A phenylalanine set in a loop was the most distinctive residue of the binding site on the target, a DUF4377 domain-containing protein from Roseivirga pacifica. The rest of the site consisted mostly of small or polar loop residues.

Target sequence: MNWKAAFLIIIFPLMFACSSDDQEPQAEFVSGTIVDAANVGALFNCEWLVEIEGTYYVPKYLNNGYKEDGLEVLLKVAFLEELADCSTTNLQPNYIRIEQIRPAE

Starting design, a 74-residue minibinder: PPPLPPVSVEEFEEAFARLSKRQRRLLAERFRPIERALREAAERAAGGPLSPAEWAEVKRTQIYYLALEIAREQ

Predicted structure:
Amino acid sequence: MNWKAAFLIIIFPLMFACSSDDQEPQAEFVSGTIVDAANVGALFNCEWLVEIEGTYYVPKYLNNGYKEDGLEVLLKVAFLEELADCSTTNLQPNYIRIEQIRPAE
Amino acid sequence: PPPLPPVSVEEFEEAFARLSKRQRRLLAERFRPIERALREAAERAAGGPLSPAEWAEVKRTQIYYLALEIAREQ
Repeated sequence: MNWKAAFLIIIFPLMFACSSDDQEPQAEFVSGTIVDAANVGALFNCEWLVEIEGTYYVPKYLNNGYKEDGLEVLLKVAFLEELADCSTTNLQPNYIRIEQIRPAE
Repeated sequence: PPPLPPVSVEEFEEAFARLSKRQRRLLAERFRPIERALREAAERAAGGPLSPAEWAEVKRTQIYYLALEIAREQ
């Protein structure tokens, strides 16, 4: 059994700390899905929604060319604290402002 | 005319879940033209602006009964 093997284990944690050094952030864009709100009962009269990581948002503006239920997109968004008044429950979605949008494909 | 009986979130979601995609689109088409008048009438009856929760209940109730009408038209 090797004293040298134990020594290498001790050094190993320092290398993990160094390897966690991040590259410069690459993408400001997030993946989202355009959703026709008529298909979502809780948000029925919101017209159009963007689903980002399982949460629905109401865009302040959505170009007509992107109004397609199920359309997958890449977005640069500002998440707003303002709530949309289009819920059929007391759980209201947040607005977003879409700064940039493009088809995911 | 007497106000519609209020509908719970659970009752609404059950009725909504039974609709086809085509029926949900028809529901939206029928609700959109009455939404403004519905809000105005409800605010008149309340004597002022509705809170978000009050407006949600008014909408949910009206949409629920429209959904029942659409379901029966099959």

All structures and binding outcomes described here came from computational prediction rather than measurement. Three binder helices faced the target, chiefly the loop around its Phe44 and a second loop spanning Asp85 to Gln92.

## Round 1: F16G/A28R

Binder Phe16, in helix 1, lay against target Asn39, Val40, Gly41 and Phe44, while Ala28, in helix 2, touched Phe44. The pair was predicted to impair binding. Arg28 kept its contact and added a salt bridge to target Asp36, but Gly16 had no stable partner. Losing the aromatic ring probably outweighed the new charge pair.

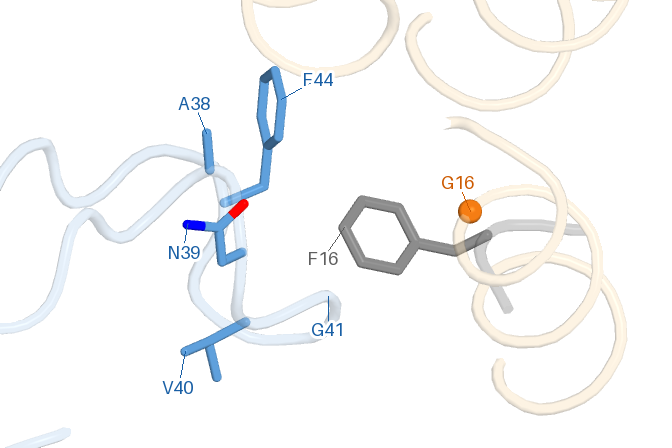
F16G beside target Asn39, Val40, Gly41 and Phe44, with the old side chain gray, the new residue orange and the target blue. Here and below, any dashes link polar atoms that lie close in one sampled model; the text goes by what most predictions agree on, which may be fewer bonds.

## Round 2: E35G/R60Y

Binder Glu35 (helix 2) hydrogen-bonded to target Asn45, and Arg60 (helix 3) to the backbone of target Thr88. The variant scored far below the starting design and could not be placed reliably on the target. Losing either bond, or loosening the helix with glycine, may have been responsible.

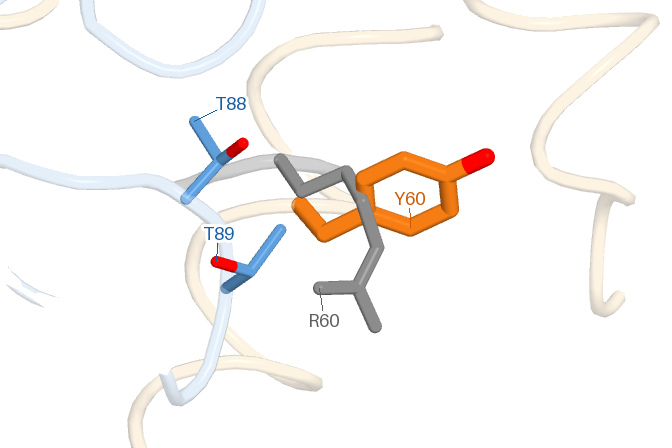
R60Y near target Thr88 and Thr89.

## Round 3: K59Y

From helix 3, binder Lys59 donated hydrogen bonds to the backbone of target Asp85 and Ser87. The predicted effect of tyrosine was strongly negative, and no dependable complex emerged. A rigid ring may not have fitted the space used by the slender lysine.

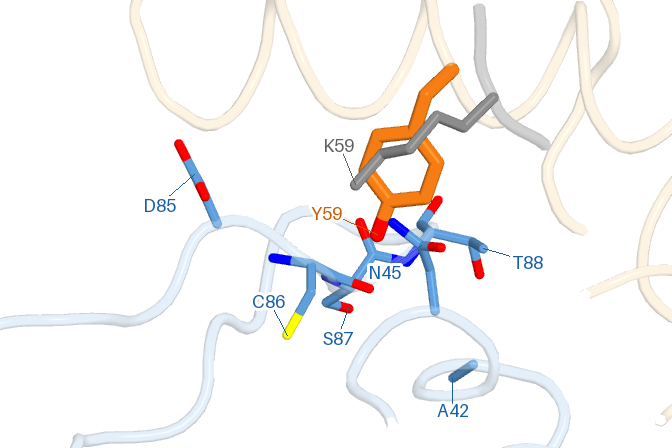
K59Y beside target Asp85, Cys86 and Ser87.

## Round 4: L27F/A56Y

Binder Leu27 (helix 2) contacted target Phe44, and Ala56 (helix 3) rested on target Thr88 and Thr89. The variant ranked far worse, with an uncertain binding mode. Crowding was plausible at either position, especially where tyrosine replaced a lone methyl group.

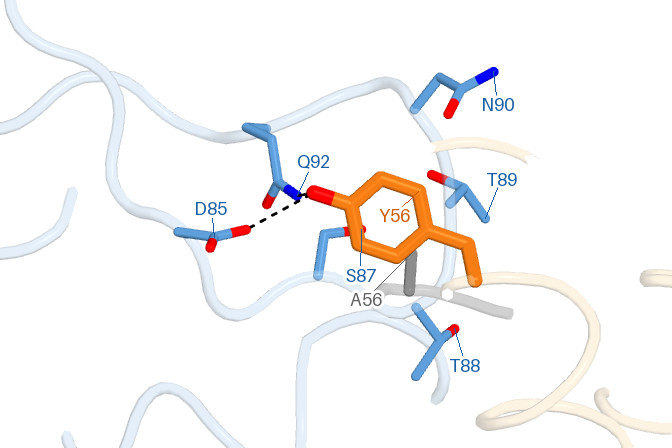
A56Y facing target Thr88, Thr89 and their loop neighbours.

## Round 5: K21R/A28L

In helix 2, binder Lys21 touched target Asn39 and formed a salt bridge with Asp69, while binder Ala28 met target Phe44. These substitutions were predicted to be strongly deleterious. Arg21 lost the bridge and only grazed Asn39, and Leu28 still contacted Phe44. These modest changes did not explain so large a drop.

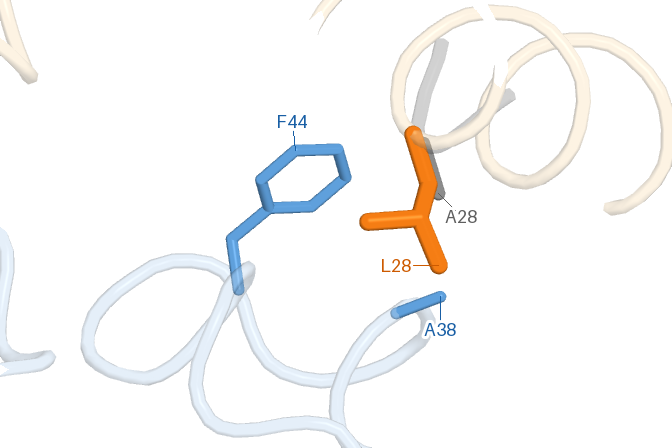
A28L next to target Ala38 and Phe44.

## Round 6: I63A

Binder Ile63, in helix 3, sat against target Phe44. Alanine was predicted to improve binding greatly, and I63A was carried forward.

Ala63 still touched Phe44, but the surrounding contacts shifted. Binder Phe12 exchanged target Thr88 for Phe44, binder Phe16 and Ala28 left Phe44, and binder Glu13 gained a hydrogen bond to the backbone of target Ala42. The smaller side chain probably let the target's ring settle better among the helices.

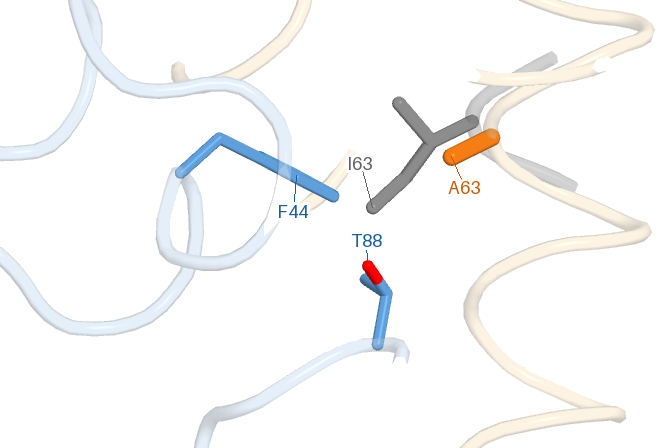
I63A beside target Phe44 and Thr88.

## Round 7: F16Q

Binder Phe16 now covered target Asn39, Val40 and Gly41. With glutamine, the variant scored below the best design so far. Gln16 touched only Gly41, hydrogen-bonding to its backbone, and binder Glu13 lost its bond to target Ala42. A new polar bond apparently could not replace a broad ring lying over the loop.

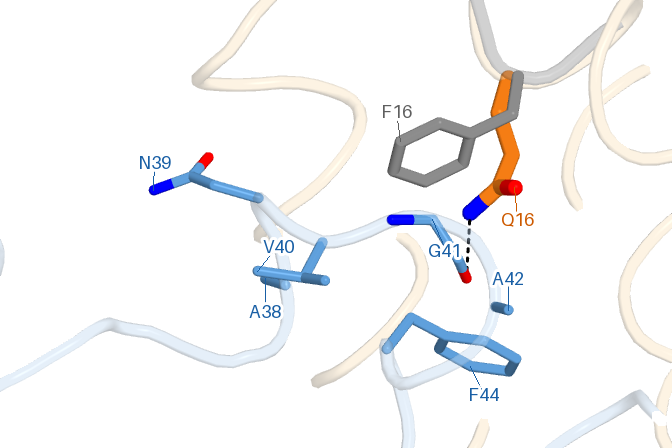
F16Q with target Asn39 through Ala42.

## Round 8: F16Y/R25V

Binder Phe16 lay along target Asn39 to Gly41, and Arg25 (helix 2) formed a salt bridge with target Asp36. The predicted effect was strongly negative. Without a trustworthy model of the complex, the added hydroxyl, the lost charge and valine's low helix propensity all remained possible causes.

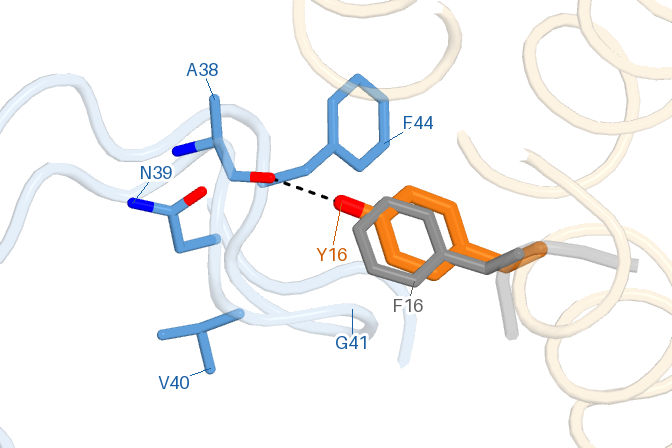
F16Y near target Asn39, Val40 and Gly41.

## Round 9: A63L

Binder Ala63 met target Phe44 with its methyl group. Leucine ranked far worse and left the binder's placement unresolved. Since isoleucine had also scored far below alanine, this position appeared to have little room for a large hydrophobic side chain.

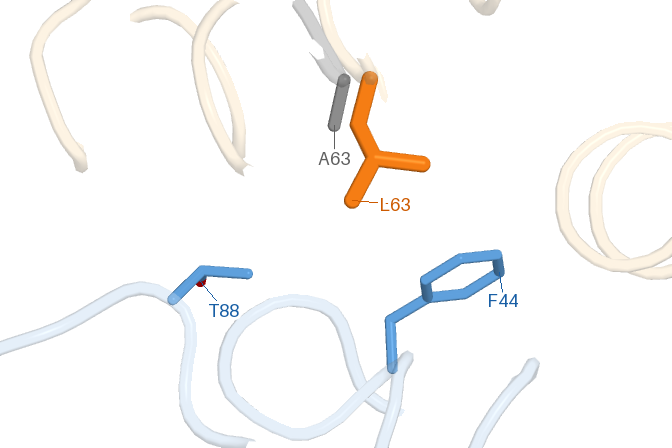
A63L beside target Phe44 and Thr88.

## Round 10: E13D/F16Y

In helix 1, binder Glu13 bonded to the backbone of target Ala42, and Phe16 covered target Asn39 to Gly41. The pair was predicted to impair binding severely. Asp13, perhaps too short, made no lasting contact. Tyr16 hydrogen-bonded to the backbone of target Ala38 and touched Gly41 and Phe44, leaving Asn39 and Val40. Its hydroxyl may have drawn the ring out of position.

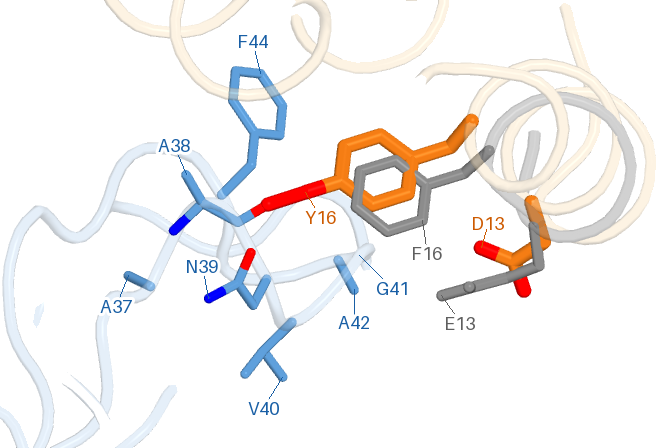
E13D/F16Y with target Ala38, Gly41, Ala42 and Phe44.

## Round 11: K21A

Binder Lys21 was paired with target Asp69. Its truncation was predicted to be neutral and was not retained. Ala21 had no regular partner, and the bridge from binder Arg25 to target Asp36 also disappeared, suggesting that neither charge pair contributed much.

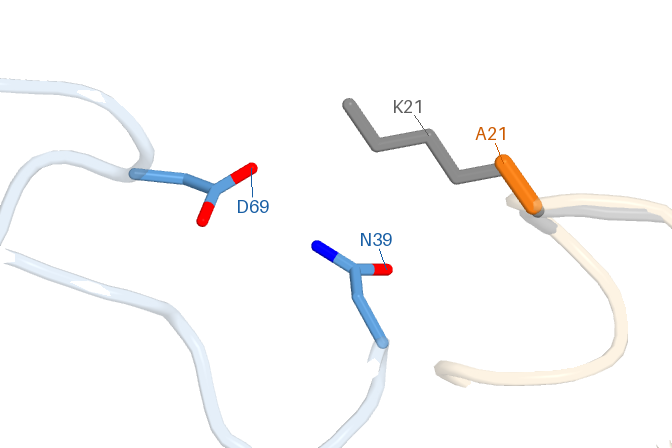
K21A near target Asn39 and Asp69.

## Round 12: E35R

Binder Glu35 accepted a hydrogen bond from target Asn45. Arginine scored far below the best design so far and yielded no reliable complex. Longer and oppositely charged, it probably could not fill the acceptor role, which glycine had also removed in round 2.

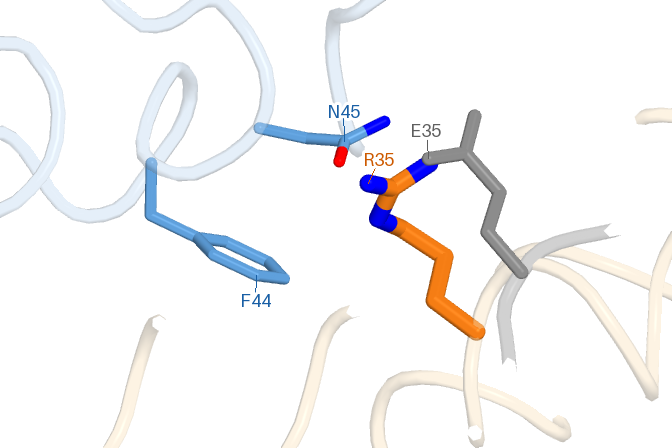
E35R, overlaid on the earlier design's pose, with target Phe44 and Asn45.

## Round 13: F12L/R24Y

Binder Phe12 (helix 1) lay against target Gly41 and Phe44, whereas Arg24 (helix 2) only brushed target Ala38 and Asn39. The variant ranked far worse, and its orientation was uncertain. Lost aromatic packing was a plausible cause, although the substitutions were not separated.

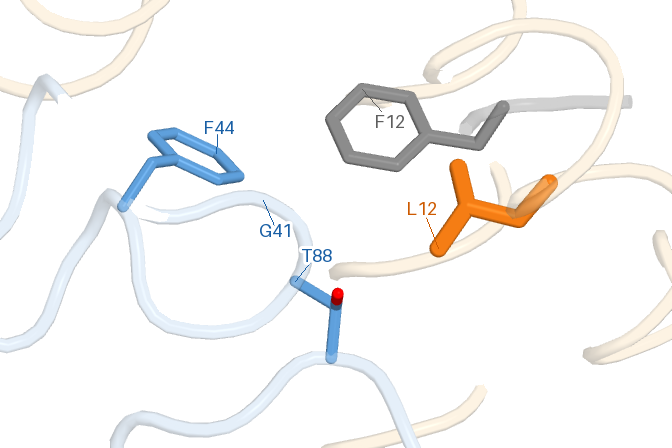
F12L among target Gly41, Phe44 and Thr88.

## Round 14: F16Y/K59E

Binder Phe16 rested on target Asn39 to Gly41, and Lys59 bonded to the target backbone at Asp85 and Ser87. The combination was predicted to be highly deleterious, with no well-defined complex. Glutamate cannot donate those bonds and may have been repelled by Asp85. However, every variant containing Tyr16 had also ranked far worse.

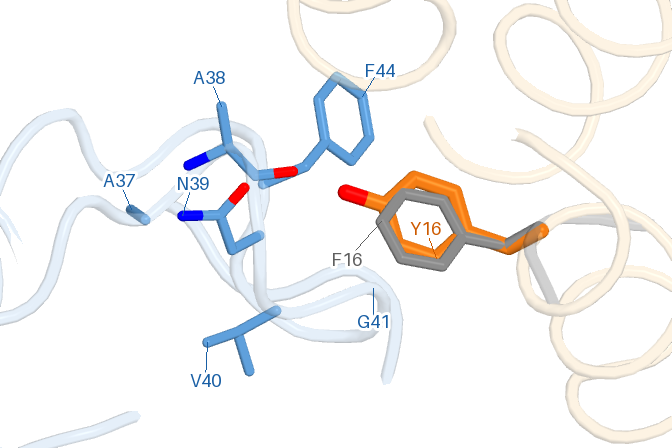
F16Y, overlaid on the earlier design's pose, with target Ala37 through Gly41.

## Round 15: E13Q/R39K

Binder Glu13 bonded to the backbone of target Ala42, and Arg39 (helix 2) paired with target Asp85. The variant scored about level with the best design so far and was not kept. Lys39 preserved the salt bridge, while Gln13 only skimmed target Gly41 and Ala42. The Glu13 bond therefore seemed dispensable, pointing tentatively to Tyr16 as the problem in round 10.

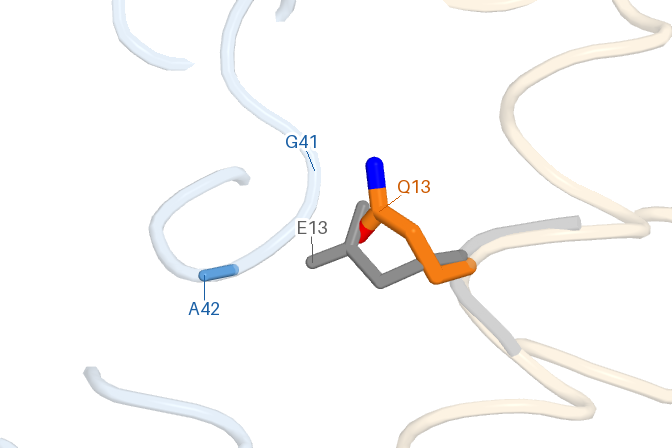
E13Q next to target Gly41 and Ala42.

## Round 16: F12W/L27T

Binder Phe12 and Leu27 both contacted target Phe44, with Phe12 also reaching target Gly41. The predicted effect was strongly negative, and the new contacts could not be established. Tryptophan may have been too large, or threonine too short and polar, for the lining around Phe44.

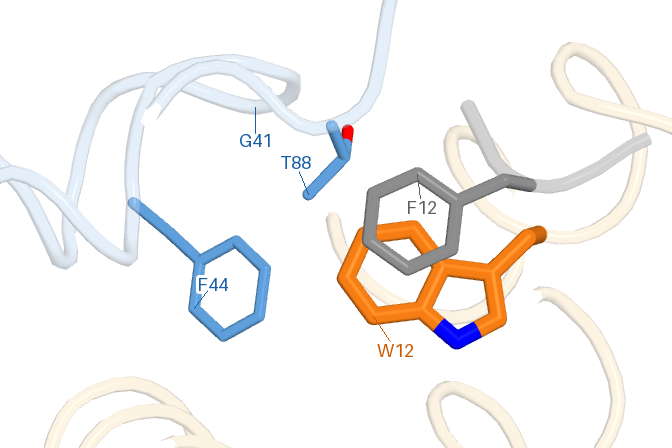
F12W among target Gly41, Phe44 and Thr88.

## Round 17: R25Q/K59L

Binder Arg25 formed a salt bridge with target Asp36, and Lys59 bonded to the backbone of target Asp85 and Ser87. Together the substitutions were predicted to be beneficial, and both were carried forward.

Gln25 hydrogen-bonded to Asp36, and Leu59 nestled against target Phe44 and Cys86. Binder Trp55 now touched target Asp85 and bonded to its backbone, while binder Phe12 regained target Thr88. Leucine probably extended the nonpolar lining as tryptophan took over part of lysine's role, although Gln25 may also have contributed.

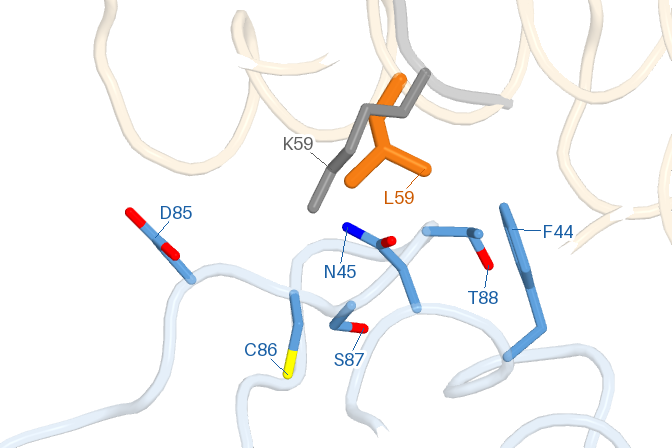
K59L with target Phe44, Asp85, Cys86 and Ser87.

## Round 18: L27A/L59G

Binder Leu27 and Leu59 both touched target Phe44, and Leu59 also met target Cys86. Shortening them was predicted to impair binding severely, and no credible complex resulted. Lost nonpolar packing was the likely reason, possibly compounded by glycine destabilizing helix 3.

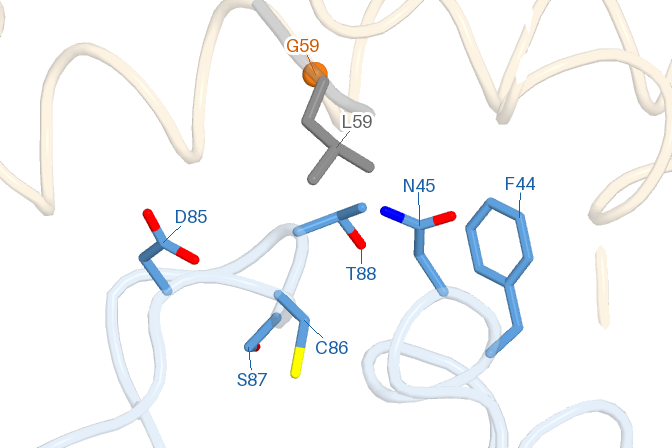
L59G near target Phe44 and Cys86.

## The resulting design and the target's preferences

The best design overall, R25Q/K59L/I63A, ranked far better than the start and had a confidently predicted interface.

Final sequence: PPPLPPVSVEEFEEAFARLSKRQRQLLAERFRPIERALREAAERAAGGPLSPAEWAEVLRTQAYYLALEIAREQ

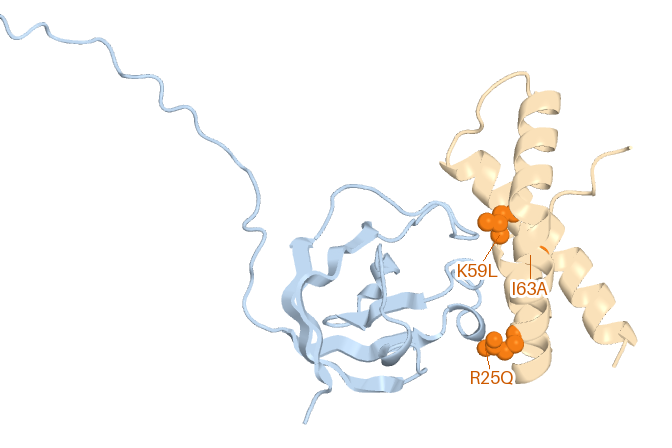
The final complex, with the target pale blue, the binder pale orange and the side chains changed by R25Q/K59L/I63A as orange spheres.

The predictions favored a nonpolar pocket for target Phe44, lined by binder Phe12, Leu27, Phe31, Leu59 and Ala63. The clearest preferences were a small side chain at binder position 63, phenylalanine at 16 over target Asn39 to Gly41, and glutamate at 35 facing target Asn45. Support for Phe12, Leu27, Leu59, a small Ala56 against target Thr88 and Thr89, and Arg60 bonded to the Thr88 backbone rested on paired substitutions. Binder positions 13, 21, 25 and 39 each tolerated at least one replacement.

The predictions disfavored bulk at binder position 63, tyrosine at 59, glutamine at 16 and arginine at 35. Less directly, they argued against tyrosine at 16, glycine in the contacting helices, and resizing positions 12, 27, 28 or 56. Overall, a close fit around target Phe44 appeared to matter more than additional salt bridges.